Swapping side chains on a minibinder for chorismate mutase

The target was chorismate mutase from Gemmatimonadota.

Target sequence: MPEEEGEGAGDARRRLDDLRERIETLDDELIRLMGARREAVLEVGRLKRDLGLPVMDPAREARVVRRAAERARSQGVDEEMTRDVIWRIIASARETQEGERGWGPPDYPSRDTGSEDG

Starting binder: MSIYAELLEKAILEAIEYIEEDPIFAKEYIRAAAENYPYYKKYLSEEERKYIKSLFKEFMRLMQ

The two are predicted to dock like this:
């Protein structure tokens, strides 16, 4: 059996390549899940518009972040990183809902006025 | 009061309520309110904007 350092280095390099491929596969799954979440969020927004409700709900957002942080803690995942990721995902969802134009309820207190900022 | 003002008020008052018991959760509520405010602002009357801003200021005062 060869005991060459080259053979050990070759095994380590193969292991490294395998791990890189695994990370890429996991990244692909993360992207797929982000897309699936986006589709669900868009559907919720459409339903809320039909019901005359504001599309966004700040209290629910806070509970989503809290739940994610609790799940991260229970699974040994970095809690603060999880909060940062979930907040960014929520911010992206708000941007997407804003792009759906008139994301507020269609028949709430006045006519939808496009945006505006301050 | 409009539904937009009500939802912001609810989140900020929840934040204030949790300051002593669970300050991390209080910060999550206030962050959610603050990040939604720019999207809600156009649906708020001038009086509602003033009121909601006063609640944000009260939270900040209590957290100091």

Every structure and binding outcome described here was computed, not measured in an experiment.

1. The first step was I3→Q, in the binder's first helix. Relative to the starting sequence, our initial working design, it was predicted to bind about the same. I3 had rested against the target's P54. Glutamine kept that contact and added a hydrogen bond to the backbone of target G52, perhaps only replacing a bond to water. The working design kept I3.

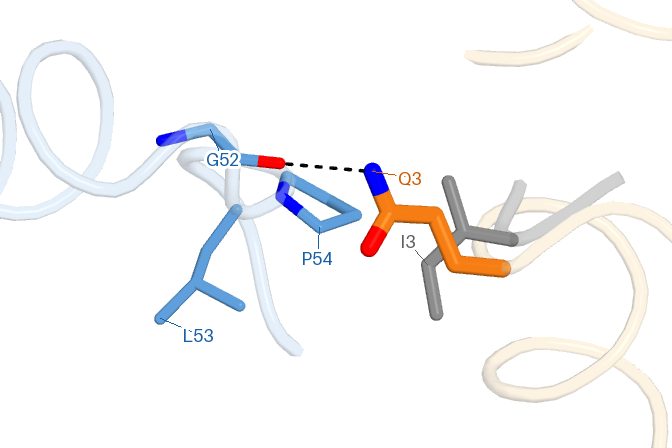
I3→Q beside target G52, L53 and P54, with the old side chain gray, the new one orange and target residues blue. Throughout, dashed lines are the polar contacts of just the one model drawn; the text follows the consensus of the predictions, so the two can differ.

2. Next came F25→Y and Y39→R, in the second helix. No real effect on affinity was expected, and neither was kept. Binder position 25 still lay against target R66. At binder position 39, arginine gave up packing with target M56, R94 and W103 but formed a salt bridge with E98. Nearby R94 shared its positive charge, which may have offset that attraction.

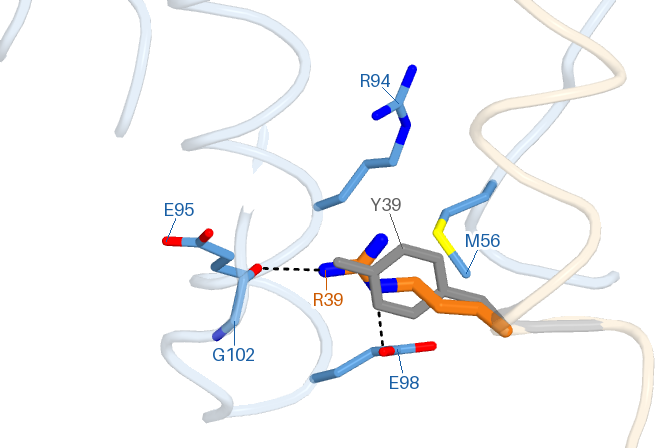
Y39→R near target M56, R94 and E98, with the old binder laid onto the new pose.

3. The L7→M and Y39→F variant was predicted to roughly keep the working design's affinity, and was not adopted. M7 reached target D57 as well as P54, while F39 lost target W103 but retained M56, R94 and E98. With most of the ring's packing intact, the tyrosine hydroxyl seemed dispensable.

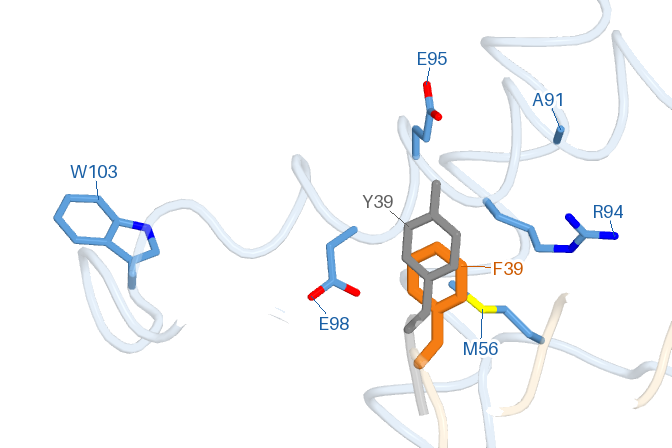
Y39→F among target M56, R94, E98 and W103.

4. This step paired A11→L with Y29→I. Relative to the working design, modelled binding was worse. A11 had touched target P58, and Y29 had covered target A59 and A62. The variant could not be placed reliably on the target, so there were no new contacts to explain the loss.

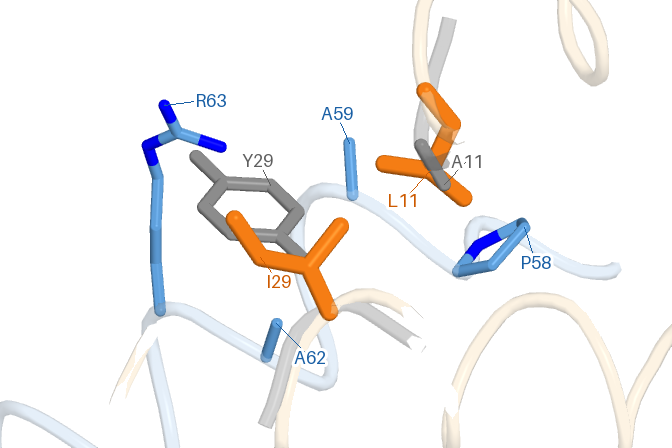
A11→L and Y29→I with target P58, A59, A62 and R63.

5. E28→Y and Y40→F went in together. Their computed effect on affinity was beneficial, and both entered the working design. Y28 traded a salt bridge with target R83 for packing against it, keeping V65 and W87 but leaving R66. F40 lost a hydrogen bond to the backbone of target M56 but stayed against M56 and P58. Binder A11, I24 and F25 also gained contacts. Both patches may favor nonpolar packing, though neither swap could be credited alone.

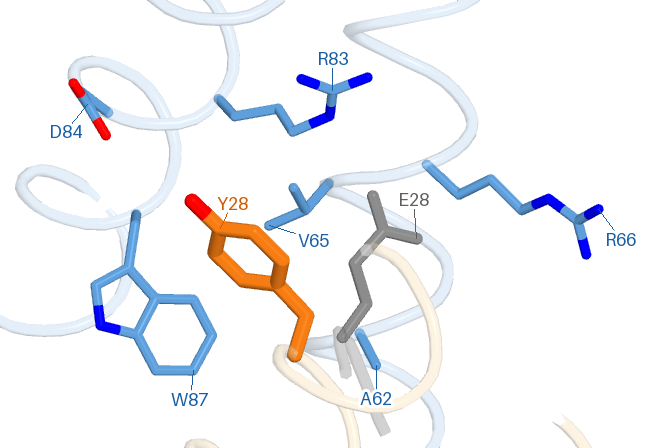
E28→Y among target V65, R66, R83 and W87.

6. The I24→Y and Y28→M variant was expected to lose affinity. I24 had leaned on target R83, whereas Y24 found no lasting partner. M28 touched target V65, R66 and R83 but missed W87, and binder E35 stopped packing against that tryptophan too. A flexible chain may have been a poor substitute for the ring, although either swap could have been responsible.

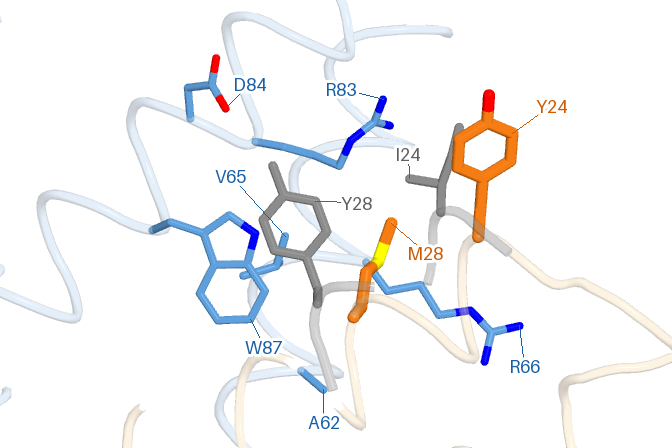
Y28→M and I24→Y near target V65, R66, R83 and W87.

7. E35→K was tried alone, and was predicted to bind far worse than the working design. E35 had packed against and hydrogen-bonded to target W87 while forming a salt bridge with R94. Lysine only grazed R94, and the binder shifted. Placing a positive charge beside that arginine was the likely problem, and new hydrogen bonds from binder Y28 and N36 did not make up for it.

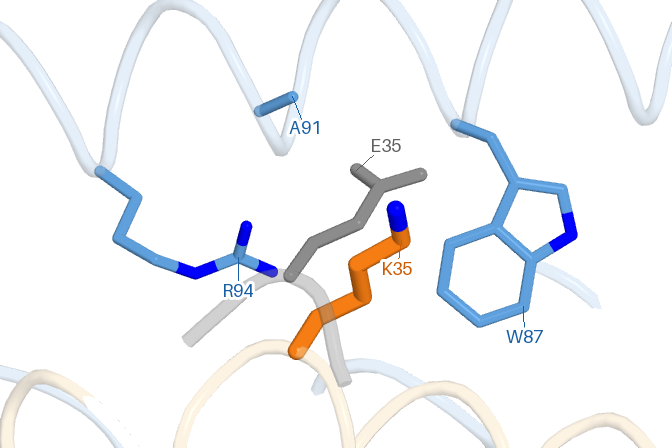
E35→K beside target W87, A91 and R94.

8. For F40→Y with Y43→W, the modelled effect on affinity was detrimental. Y40 restored the hydrogen bond to the backbone of target M56 and still sat against M56 and P58. Binder position 43 had no stable contact before or after. The contacts did not explain the decline, but an added hydrogen bond was evidently no guarantee of improvement.

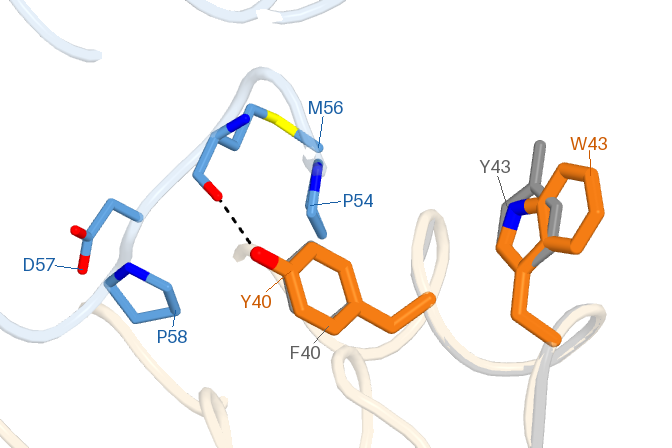
F40→Y and Y43→W near target P54, M56 and P58, with the old binder laid onto the new pose.

9. The N36→W variant was predicted to lose a great deal of affinity. N36 had nestled against target M56 and P58 and hydrogen-bonded to E61. Tryptophan kept a bond to E61 but lay against V55, M56 and R94, while binder I3 and Y4 came away from target P54. The large ring probably disturbed the fit of the first helix.

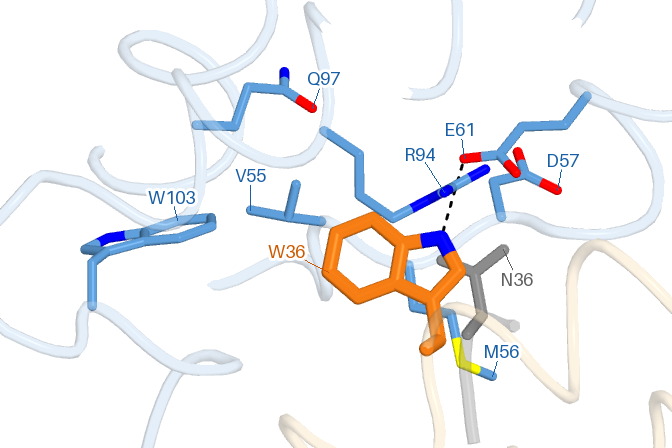
N36→W among target V55, M56, E61 and R94.

10. L7→I and F40→M came next. Relative to the working design, computed binding was far worse. I7 picked up target P58, while M40 let go of it and kept only M56. The salt bridge from binder D22 to target R66 also disappeared. Aromatic rings often sit well against proline, so losing F40 was a plausible cause, though it was not isolated.

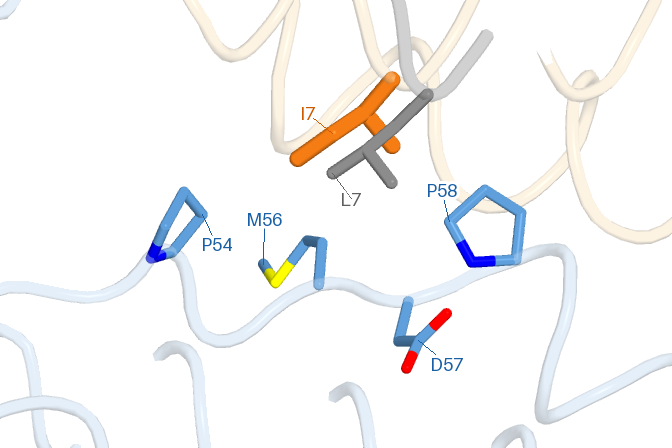
L7→I beside target P54, M56, D57 and P58.

11. This step combined E35→D with F40→H. The expected effect on affinity was strongly detrimental. The shorter D35 kept the salt bridge with target R94 but no longer reached W87. H40 hydrogen-bonded to the backbone of target M56 without packing on M56 or P58. Polar links apparently could not replace the lost packing.

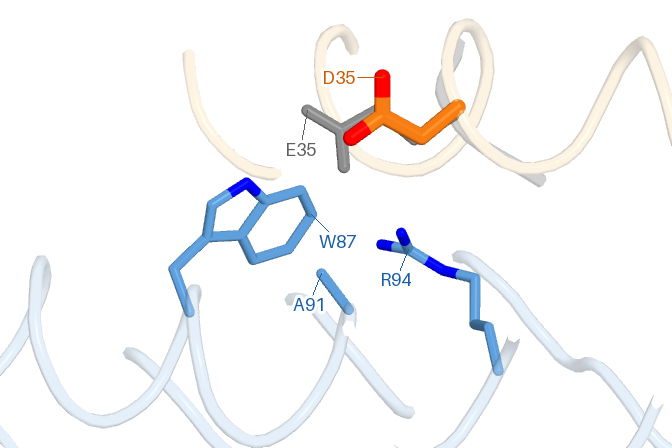
E35→D beside target W87, A91 and R94.

12. The F40→Y and Y43→N variant lost predicted affinity. As in step 8, Y40 regained its bond to the backbone of target M56, and binder position 43 made no lasting contact. Two losses with such different residues at 43 cast suspicion on the shared tyrosine, whose hydroxyl may have been costly to pull away from water.

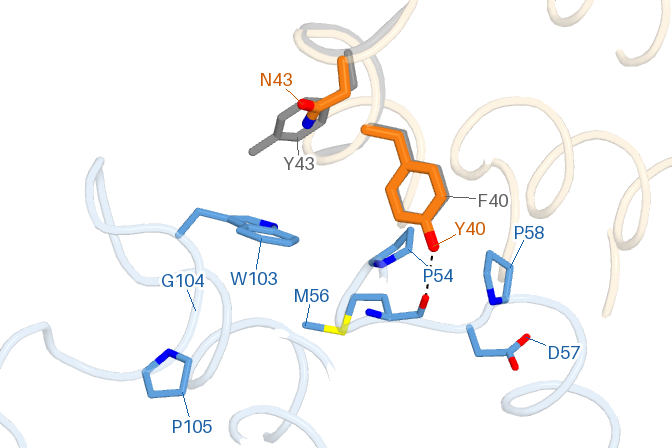
F40→Y and Y43→N near target M56, P58, W103 and P105.

13. A32→R was paired with Y43→L, and the result was modelled to bind far worse than the working design. A32 had been tucked against target P58 and W87, while Y43 had no steady partner. No trustworthy arrangement of the complex emerged, so crowding by the long, charged arginine remained only a reasonable guess.

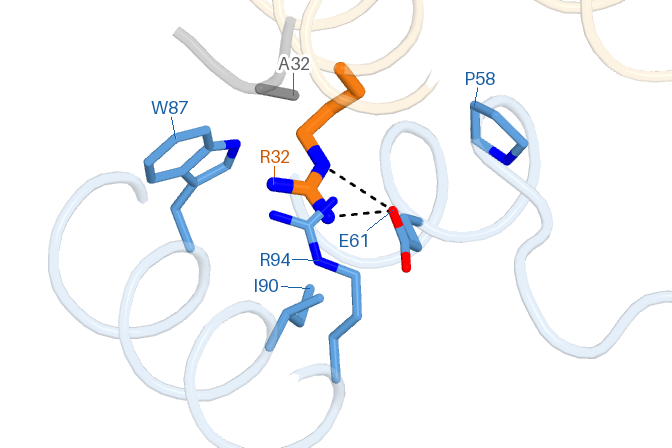
A32→R with target P58, E61, W87, I90 and R94.

14. Y29→L was made alone. Its predicted effect on affinity was beneficial, and it joined the working design. Leucine covered the same target residues, A59 and A62. Elsewhere, binder E14 gained a salt bridge with target R63, while binder D22 lost its bridge with target R66. The smaller nonpolar side chain may have let the helices settle more comfortably over the two alanines.

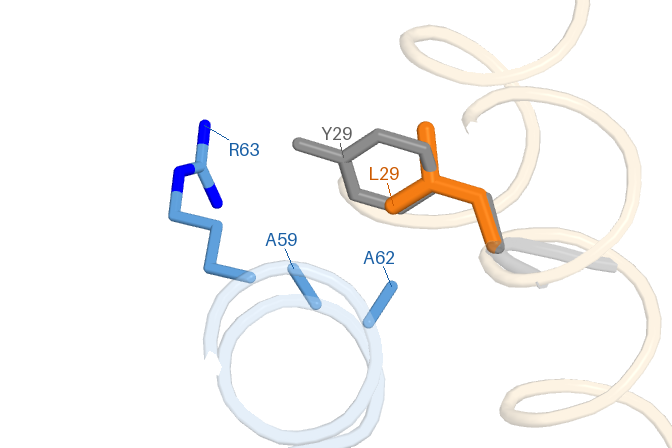
Y29→L beside target A59, A62 and R63.

15. The F25→N and Y43→L variant was expected to lose affinity. F25 had spread across target A62, R63 and R66, whereas asparagine only brushed A62 and R66. Binder E14 also lost its salt bridge. L43 reached target W103, but that seemingly could not compensate for removing a broad ring from the interface.

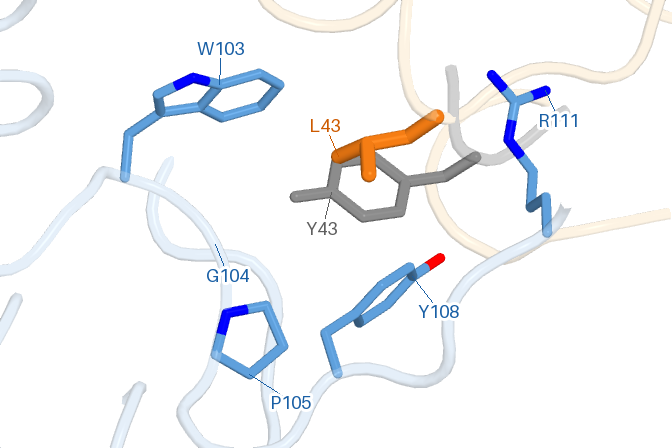
Y43→L near target W103, P105 and Y108.

16. L29→V and Y39→M followed. Relative to the working design, predicted binding was much weaker. Valine touched target A62 but fell short of A59, and M39 kept target E98 while exchanging R94 for W103. Binder E35 also lost its hydrogen bond to target W87. Both replacements may have left their sites poorly filled, but their shares could not be separated.

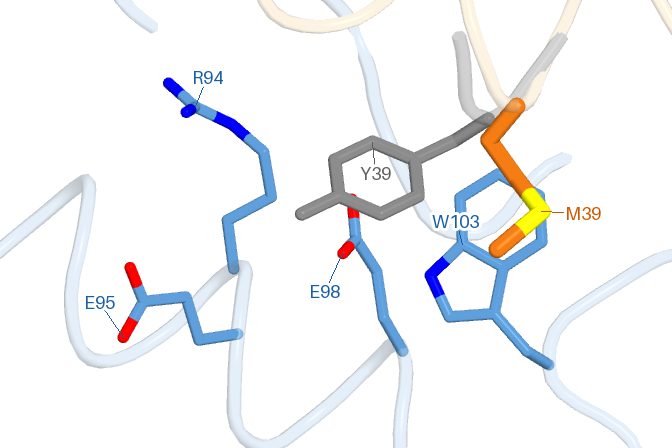
Y39→M among target R94, E95, E98 and W103.

17. For E14→I with I24→A, the computed effect on affinity was detrimental. I14 lost the salt bridge with target R63 and found nothing in its place, while A24 still touched target R83. The missing charge pair seemed the likelier cause, even though binder D22 regained target R66 and binder Y28 hydrogen-bonded to target D84.

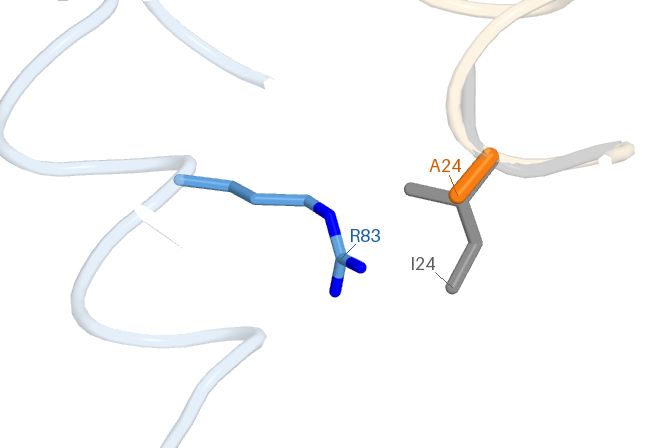
I24→A beside target R83, with the old binder laid onto the new pose.

18. The A33→F variant was predicted to keep about the same affinity. Alanine had only skimmed target P58, and the much larger phenylalanine did no more. The position appeared to lie at the rim of the interface, where bulk fitted but added little. The working design kept A33.

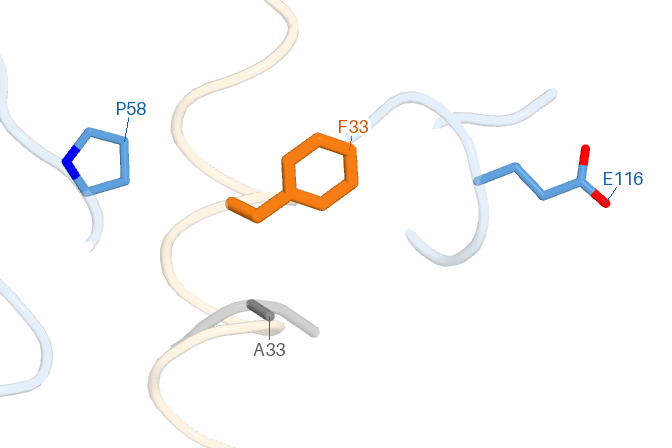
A33→F with target P58 and E116.

19. With L7→K and E14→Q, modelled binding was worse than for the working design. K7 abandoned target P54 for a salt bridge with D57. Neutral Q14 lost the bridge with target R63, making only glancing contact there and at A59, and the binder moved. The new charge pair apparently did not repay the packing and salt bridge given up.

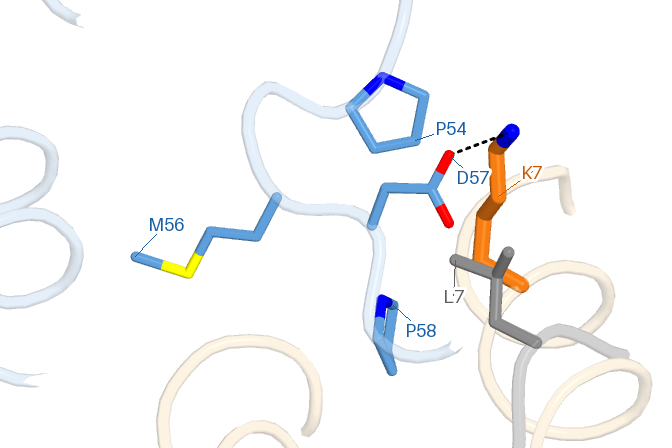
L7→K beside target P54, M56, D57 and P58.

The best design overall came from step 14. It carried E28→Y, Y29→L and Y40→F, and was predicted to bind far better than the start, with a confidently modelled interface.

Final binder: MSIYAELLEKAILEAIEYIEEDPIFAKYLIRAAAENYPYFKKYLSEEERKYIKSLFKEFMRLMQ

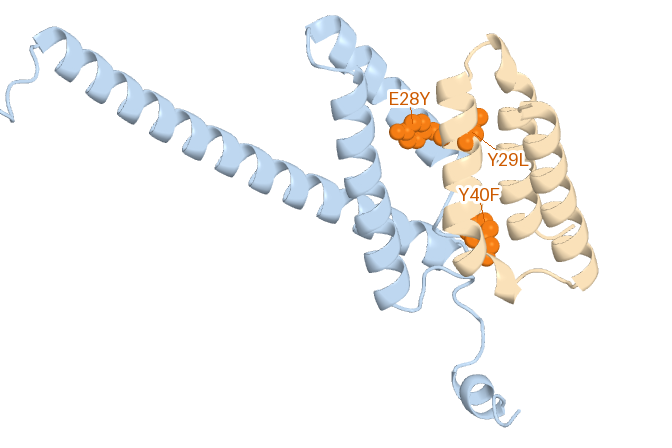
The final complex, with the target pale blue, the binder pale orange and side chains that differ from the start as orange spheres.

For this target, the predictions favored a largely nonpolar face on the binder's second helix. It had an aromatic F25 across target A62, R63 and R66, an aromatic Y28 against target V65, R83 and W87, and a hydroxyl-free F40 on target M56 and P58. Those preferences came from paired swaps, whereas leucine at binder position 29, over target A59 and A62, beat tyrosine on its own. Small A11 and A32 sat against target P58, nonpolar L7 covered target P54, and the ring of Y39 lay on target R94 and E98.

The favored polar residues were a glutamate at binder position 35, long enough to reach both target W87 and R94, a compact N36 bonding to target E61, and probably an acidic E14 facing target R63. The predictions argued against a positive charge at binder position 35 and a large ring at 36. More tentatively, they disfavored bulk at 11 or 32, isoleucine or valine at 29, and giving up the rings at 25, 28 or 40, even in exchange for a hydrogen bond.